The target is a bacterial DUF397 domain-containing protein.

Target sequence (residues cited without a prefix): MADHKHNHSADEVKTATIAETDNFMIWTAEDGEGETTYNLELGNVTLHFFKEEWDEFLKLVRSIKK

Starting antibody Fv (heavy chain H: and light chain L:, each numbered sequentially): VH: QVQLQESGPGLVKPSETLSLTCTVSGGSKMRRNMYFGWIRQPPGKGLEWIGSIQVGGSTYYNPSLKSRVTISVDTSKNQFSLKMNSMTAADTAVYYCARILIEIFIGSGGLISMYFAYWGQGTLVTVSS VL: QSALTQPPSVSGAPGQRVAISCTGSSANTGSGIVIHWYQQLPRTAPKLLIYGGAFRASGVPDRFSGSQSGTSASLVITGLQPEDEADYFCQSYDSSTGRAVFGTGTKVTVL

A model of the two together, with the target as the first chain:
């Protein structure tokens, strides 16, 4: 997937890739006040979550029955 | 990598219909819920959105062009097309096709936006008698 | 009809900072919009530069940054380089109508 080089300056949004598969990616964007957006790239759509919604999404995913 | 390529005539007579096709390659097969669009640029001028299509869904048009524009898709050929009726000299422009990606901001009332992530190289269409 | 207004041109010497504004014409709403930015080098197709208001597309140098406040957005180029001489367009999307609108365009000249 693409290399997300976001916000290199010291006072701007910091980004990091935290997970990826061949076609999907999760990366984070953190502003100067410590607020984090979780970004889920699914090919044709990207979902941007605030932390509260992200935590609930993870709870949902962890509840998937095998 | 997604690649888009416009094809069609470079010269169209006034009052006739422009027909362009965009062939999409280098990525996943074209399928339901993908979005594609057409944009044009008169020589030396800015970009004008013509319209967009959701595969298997709705088609959206610039209000100023809506009466004479049709966008369609053929998923079996990985192609989508533009038809524009009643061409005039003012329609002389470079025509671009593009793949549209969607983003949704969860927790902000579901704010949705779209952007043109991949562009064809463009094809000049001249309207001349 | 919505419009996105940009200055027709901006200029700077190599190494300088330039900023390009993109302002919506919706006078009666304070609703947030998401602005995307495109670079168009001479005689080439536009290329995605910034999406989602602030996220750089793949391969875009970090001297390019985007920000938004209210109905206005800004593209900033720091450390201006000769290859940054191009046309720059902002773009918005209205989810209620499914319509996209491009800004009027800004030519960046490197002195």
């Amino acid at each position: 997937m693409a290399d997300h080089k976001h916000n290199h300056s010291a006072d701007e949004v910091k980004t990091a890739t935290i997970a990826e598969t061949d076609n999907f990616m999760i990366w984070t964007a953190e502003d100067g006040e410590g607020e984090t957006t979780y970004n889920l790239e699914l090919g044709n759509v990207t979902l941007h979550f605030f932390k509260e919604e992200w935590d609930e999404f993870l709870k949902l995913v962890r509840s998937i029955k095998k | 990598q997604v690649q888009l390529q416009e094809s069609g005539p470079g010269l169209v007579k006034p009052s006739e219909t422009l027909s362009l096709t965009c062939t999409v390659s280098g990525g996943s097969k074209m399928r339901r819920n993908m979005y594609f669009g057409w944009i044009r640029q008169p020589p030396g001028k800015g970009l004008e959105w013509i319209g967009s299509i959701q595969v298997g869904g709705s088609t959206y048009y610039n209000p100023s062009l809506k009466s004479r524009v049709t966008i369609s898709v053929d998923t079996s050929k990985n192609q989508f097309s533009l038809k524009m009726n009643s061409m005039t000299a003012a329609d002389t422009a470079v025509y671009y096709c593009a793949r549209i990606l969607i983003e949704i901001f969860i927790g902000s009332g579901g704010l949705i936006s779209m952007y043109f992530a991949y562009w064809g190289q463009g094809t000049l269409v001249t309207v001349s008698s | 009809q919505s419009a996105l207004t940009q200055p027709p041109s901006v200029s700077g010497a190599p190494g300088q900072r330039v900023a390009i504004s993109c302002t919506g014409s919706s006078a009666n709403t304070g609703s947030g919009i998401v602005i995307h930015w495109y670079q168009q080098l001479p005689r080439t197709a536009p290329k995605l530069l910034i999406y989602g208001g602030a996220f750089r597309a793949s391969g875009v140098p970090d001297r390019f940054s985007g920000s938004q406040s209210g109905t206005s957005a800004s593209l900033v180029i720091t450390g201006l380089q000769p290859e940054d001489e191009a046309d720059y367009f902002c773009q918005s999307y209205d989810s209620s109508t499914g319509r996209a609108v491009f800004g009027t365009g800004t030519k960046v000249t490197v002195l």

All structures here are computed, and the effect of each substitution is inferred from a predicted interface rather than measured.

## Round 1

Q: What does H:F105L/H:S108G/L:R56Y, in CDR-H3 and CDR-L2, do to the starting design?

A: Predicted binding is reduced. H:Leu105 keeps the phenylalanine's contact with His48 and adds Phe50, but H:Gly108 no longer grazes Phe50 and L:Tyr56 leaves His6. The pose shifts, costing H:Ile102 its backbone hydrogen bond to Asn44 and L:Phe55 its packing on His48. No single substitution can be blamed.

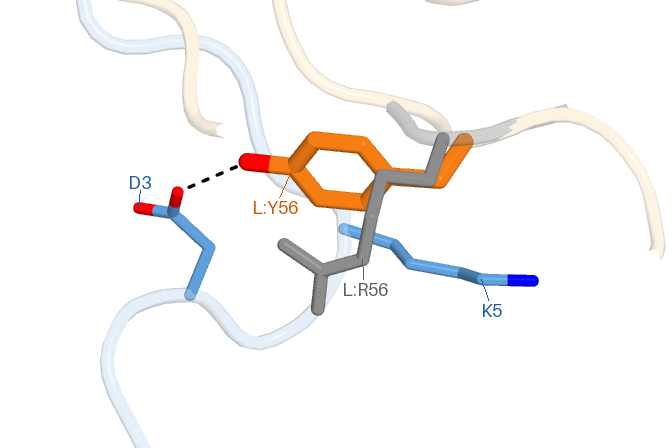
L:R56Y near Asp3 and Lys5, with the old binder overlaid on the new pose (old side chain gray, new orange, target blue). Only one of the repeated predictions is pictured each time, with dashes for its possible hydrogen bonds; only those that persist from model to model count as bonds in the text.

## Round 2

Q: What about L:R56Q alone?

A: Predicted binding is unchanged, so the start remains the running best. Glutamine trades arginine's contact with His6 for Lys5 and Asn7, and H:Arg99 gains a hydrogen bond to Asn44. The positive charge seems dispensable in this pose.

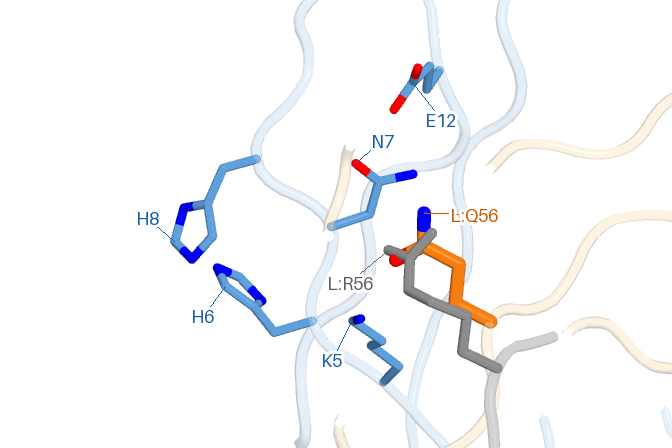
L:R56Q with Lys5, His6, Asn7, His8 and Glu12.

## Round 3

Q: How does H:I104V/H:I106T/L:R56L fare?

A: It is predicted to weaken binding. Both CDR-H3 positions keep their backbone hydrogen bonds to the target strand, and H:Thr106 adds a bond to His48's backbone. However, H:Val104 loses Val45, H:Thr106 stops packing on His48 and Glu53, and L:Leu56 loses His6 as the pose shifts. The smaller CDR-H3 side chains may cover the strand less well.

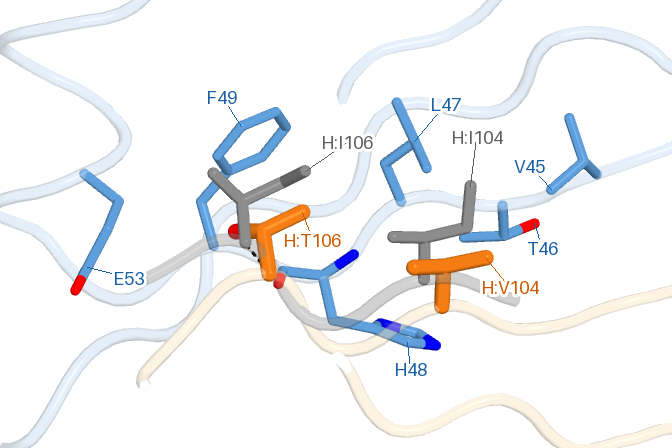
H:I104V/H:I106T along Val45 to Phe49, with Glu53.

## Round 4

Q: What follows from H:S108K in CDR-H3?

A: The predicted effect is neutral. Serine only brushed Phe50, whereas lysine packs against it and forms a salt bridge with Glu35, and H:Ile106 gains a backbone bond to Phe50. The cost of desolvating and ordering lysine may offset these gains.

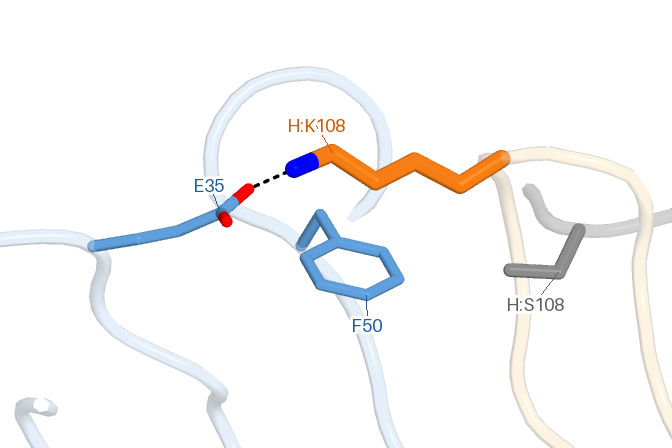
H:S108K with Glu35 and Phe50.

## Round 5

Q: What is the effect of H:I104Y/L:F55R?

A: It is computed to be unfavorable. H:Ile104 had packed on Val45 and Leu47, and L:Phe55, in CDR-L2, on Trp27 and His48. Both nonpolar side chains become more polar, but the new pose is too uncertain to interpret.

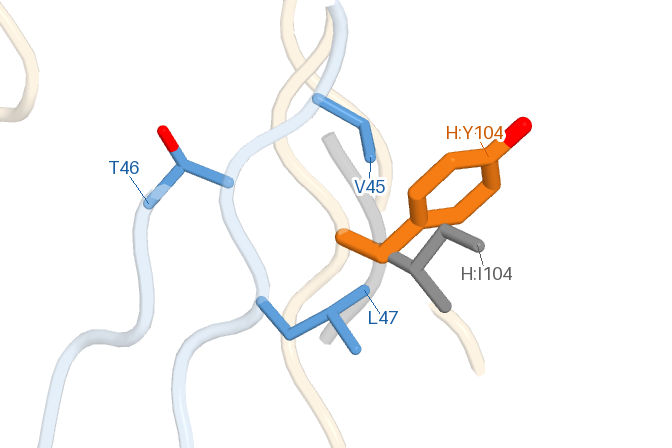
H:I104Y with Val45, Thr46 and Leu47.

## Round 6

Q: How does H:M34E/L:A54K, in CDR-H1 and CDR-L2, compare?

A: Predicted binding is greatly improved, and this becomes the running best. Neither original residue had a steady contact; now H:Glu34 grazes Asn44, and L:Lys54 grazes Val13 and Thr37. In the shifted pose, L:Phe55 reaches Ala29, L:Arg56 hydrogen-bonds to Val13's backbone and L:Ser65 meets Asp11. Better seating of the light chain may explain the gain, though neither substitution is isolated.

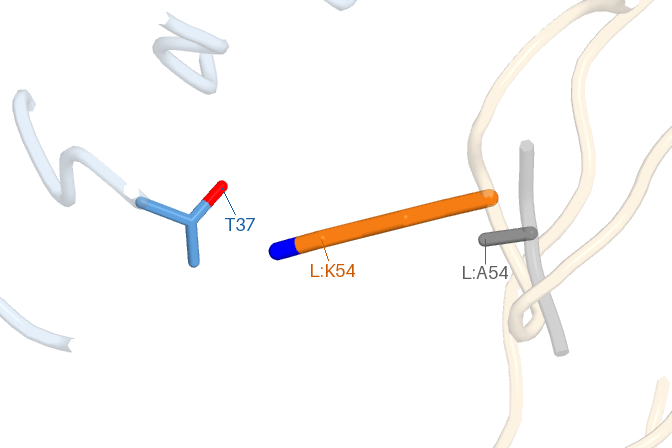
L:A54K beside Thr37.

## Round 7

Q: What does H:E103A/H:I104V do in CDR-H3?

A: The predicted effect is strongly negative. Alanine gives up glutamate's hydrogen bond and packing with His48, and valine again loses Val45. The pose shifts and L:Ser65 leaves Asp11. Position 104 keeps its backbone bonds, suggesting that strand pairing needs side-chain support.

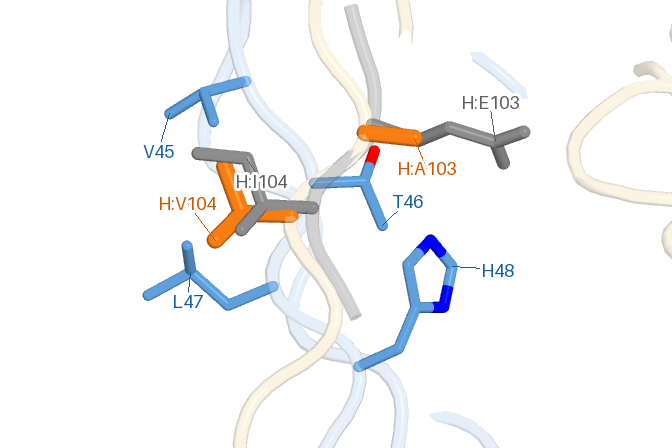
H:E103A/H:I104V along Val45 to His48.

## Round 8

Q: And H:G107L, further along that loop?

A: Predicted binding falls sharply. Leucine packs on Phe50 and Glu53, where glycine only skimmed Glu53, but the H:Asn33–Asn44 hydrogen bond and the L:Ser65–Asp11 contact disappear. The loop may need glycine's small size or backbone freedom.

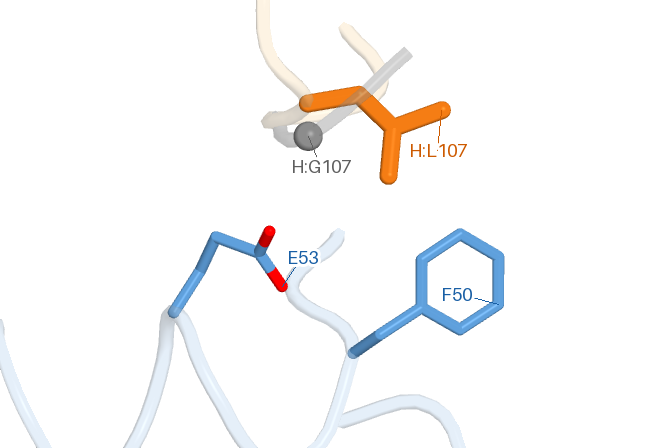
H:G107L with Phe50 and Glu53.

## Round 9

Q: What happens with H:S108L?

A: It is predicted to strengthen binding and is carried forward. Leucine packs on Phe50, which serine hardly reached, and H:Ile106 picks up Leu47. Lysine also reached Phe50, in an earlier design and without benefit, so an uncharged, hydrophobic partner probably suits this ring better.

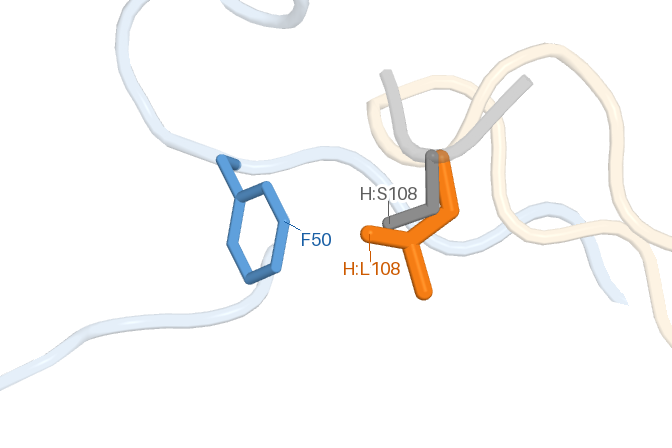
H:S108L beside Phe50.

## Round 10

Q: How does H:R31G/H:R32E/L:A100F, in CDR-H1 and CDR-L3, fare?

A: The predicted effect is positive, and all three join the running best. None touches the target steadily before or after, and H:Ile106 loses Leu47, so the contacts do not explain the gain.

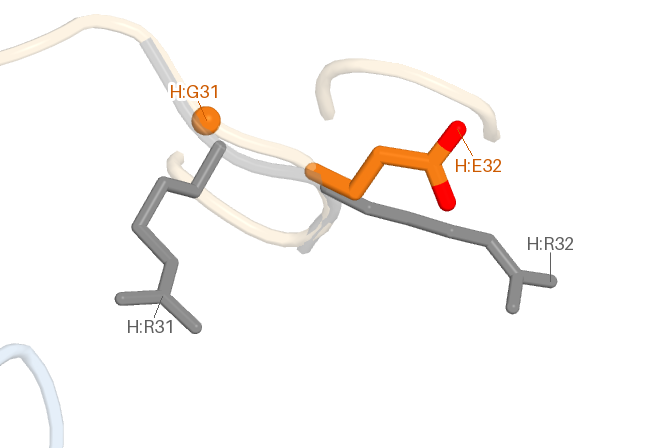
H:R31G/H:R32E, with no target residue close enough to draw.

## Round 11

Q: What comes of H:E34H/H:I104L?

A: Predicted binding is reduced. H:His34 packs on Asn44 more than glutamate did, while H:Leu104 keeps Leu47 and its backbone bonds but loses Val45. Either the altered branching at 104 or the lost charge at 34 could be responsible.

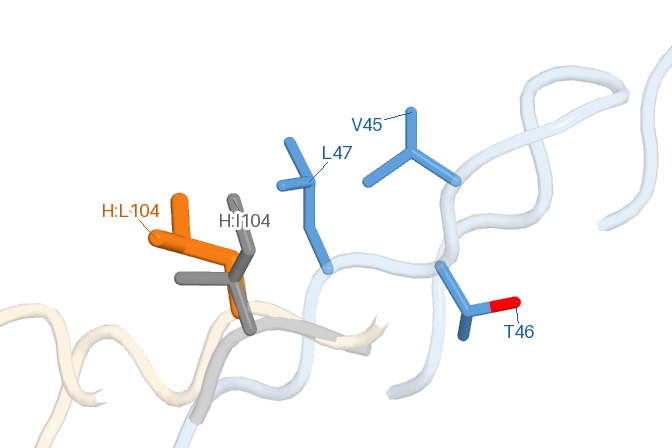
H:I104L with Val45, Thr46 and Leu47.

## Round 12

Q: And H:E34Q/H:I104F at the same positions?

A: The pair is computed to be highly unfavorable. H:Gln34 still grazes Asn44, and H:Phe104 retains isoleucine's partners, Val45 and Leu47, along with its backbone bonds. The contacts leave this large drop unexplained.

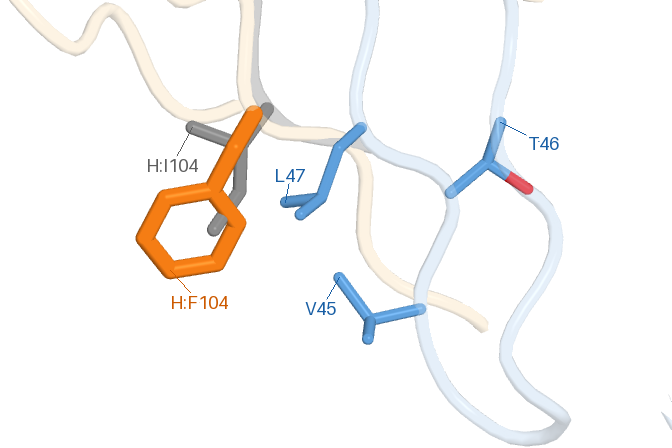
H:I104F with Val45, Thr46 and Leu47.

## Round 13

Q: What does H:I102R/L:F55G do?

A: The predicted effect is negative. In CDR-H3, H:Arg102 loses Val45 and the backbone bond to Asn44. L:Gly55 only skims Trp27, where phenylalanine covered Trp27, Ala29 and His48. The pose shifts, bringing L:Tyr51 onto Trp27 and Glu41 but breaking the H:Asn33 and L:Arg56 hydrogen bonds. Lost nonpolar packing at either site is a plausible cause.

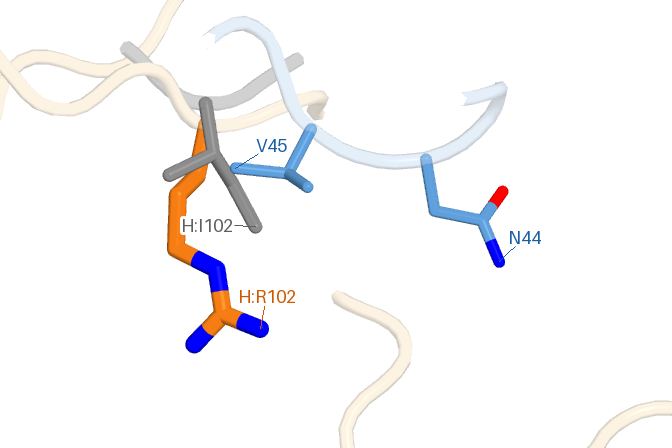
H:I102R with Asn44 and Val45.

## Round 14

Q: What about H:I102M alone?

A: Predicted binding holds level, and isoleucine stays. Methionine preserves the Val45 packing and the backbone bonds to Asn44 and Thr46, while H:Arg99 replaces H:Asn33 in bonding to Asn44. Another nonpolar side chain can apparently serve here.

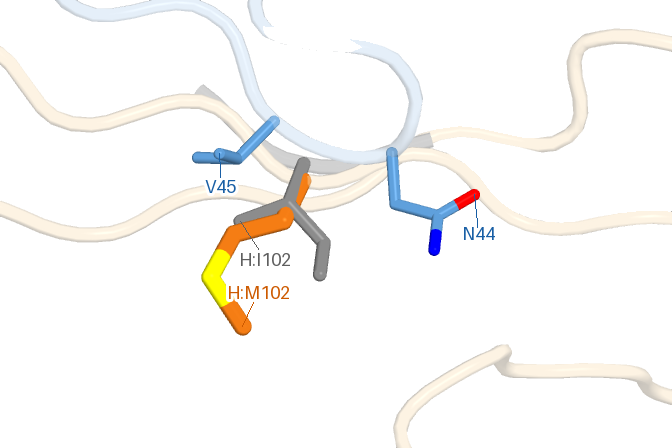
H:I102M with Asn44 and Val45.

## Round 15

Q: How does H:Q54E/L:T29S/L:V34I, in CDR-H2 and CDR-L1, compare?

A: Predicted binding is unchanged, and the substitutions are not kept. These are modest changes at positions with no steady target contact before or after.

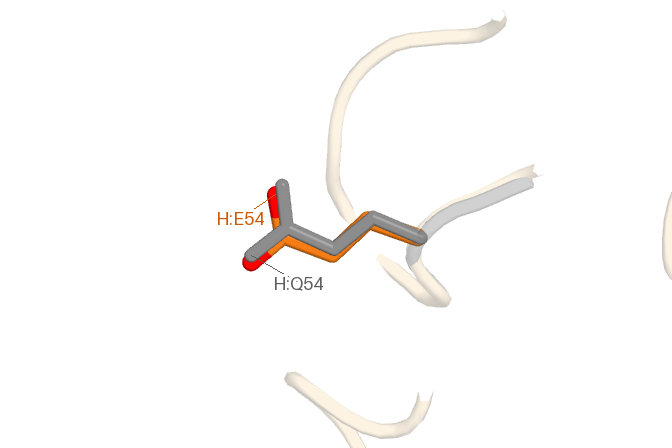
H:Q54E, with no target residue close enough to draw.

## Round 16

Q: What follows from H:I104F/H:L108V/L:R56Q?

A: It is predicted to weaken binding. H:Phe104 loses Val45 this time, the shorter H:Val108 leaves Phe50 and only brushes Glu53, and L:Gln56 loses the bond to Val13's backbone. L:R56Q was neutral in round 2, before that bond existed, so it may matter now.

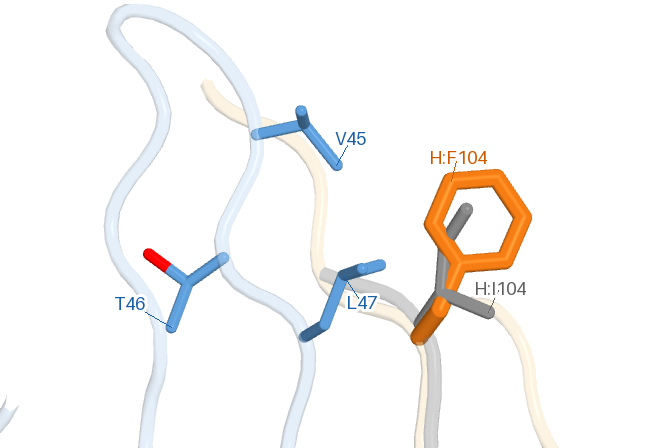
H:I104F beside Val45, Thr46 and Leu47.

## Round 17

Q: What is the effect of the framework substitution L:Y51F?

A: The predicted effect is negligible, and tyrosine stays. Tyrosine lightly touched Trp27 and Glu41, while phenylalanine packs on Trp27 alone. The hydroxyl seems to contribute little.

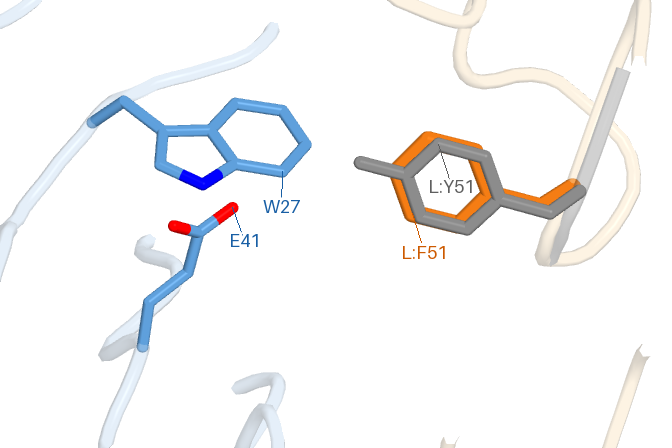
L:Y51F with Trp27 and Glu41.

## Round 18

Q: What does H:R99K do at the base of CDR-H3?

A: Predicted binding stays about the same, and arginine is retained. Lysine hydrogen-bonds to Asn44, which arginine only grazed, but H:Asn33 loses its own bond to that residue. The two changes may cancel.

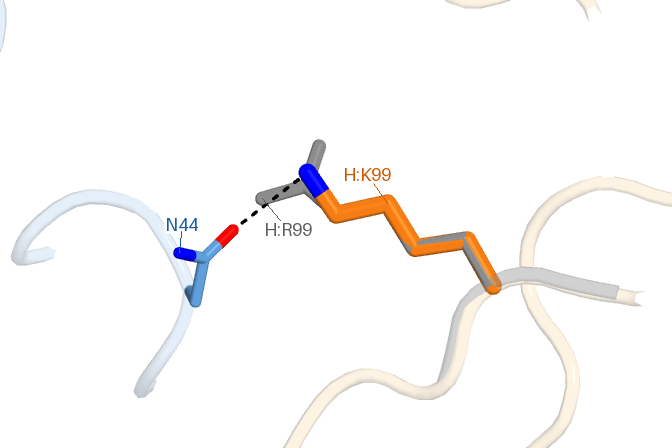
H:R99K beside Asn44.

## The final design

The overall best is the round 10 design, carrying H:R31G/H:R32E/H:M34E/H:S108L/L:A54K/L:A100F. Its interface is confidently modelled, and its predicted binding is far better than the start's.

Final sequence: VH: QVQLQESGPGLVKPSETLSLTCTVSGGSKMGENEYFGWIRQPPGKGLEWIGSIQVGGSTYYNPSLKSRVTISVDTSKNQFSLKMNSMTAADTAVYYCARILIEIFIGLGGLISMYFAYWGQGTLVTVSS VL: QSALTQPPSVSGAPGQRVAISCTGSSANTGSGIVIHWYQQLPRTAPKLLIYGGKFRASGVPDRFSGSQSGTSASLVITGLQPEDEADYFCQSYDSSTGRFVFGTGTKVTVL

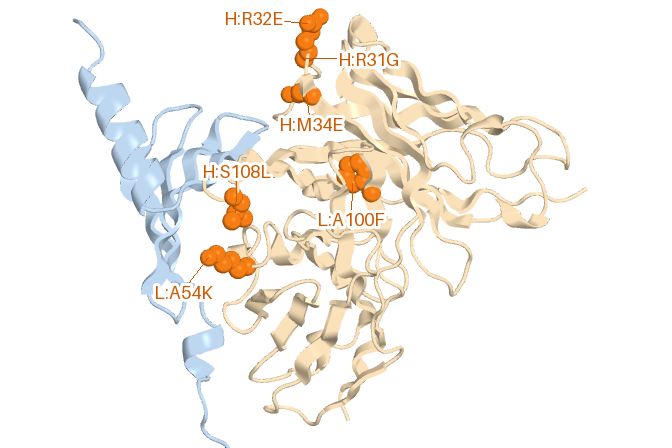
The final complex, with the target pale blue, the binder pale orange and side chains that differ from the start as orange spheres.

## What this target wants

The predictions favor a CDR-H3 that pairs with the target strand, with H:Ile102, H:Ile104 and H:Ile106 making backbone bonds to Asn44, Thr46 and His48. Their nonpolar side chains cover Val45, Leu47 and Phe49, and methionine also serves at 102. His48 is met by H:Glu103 and H:Phe105, and Asn44 by H:Leu101 and H:Asn33. Glycine is preferred over leucine at H:107, while leucine at H:108 suits Phe50.

CDR-L2 supplies a second patch. L:Phe55 lies against Trp27, Ala29 and His48, and L:Arg56 bonds to Val13's backbone. In the final model, L:Lys54 packs on Val13 and forms a salt bridge with Asp31.

The predictions argue against trimming these side chains or replacing the nonpolar ones with polar or charged residues. Every design that replaced H:Ile104, H:Glu34 or L:Phe55 fared worse, although always alongside other substitutions. Extra contacts alone are a poor guide, since they can come at the expense of existing ones.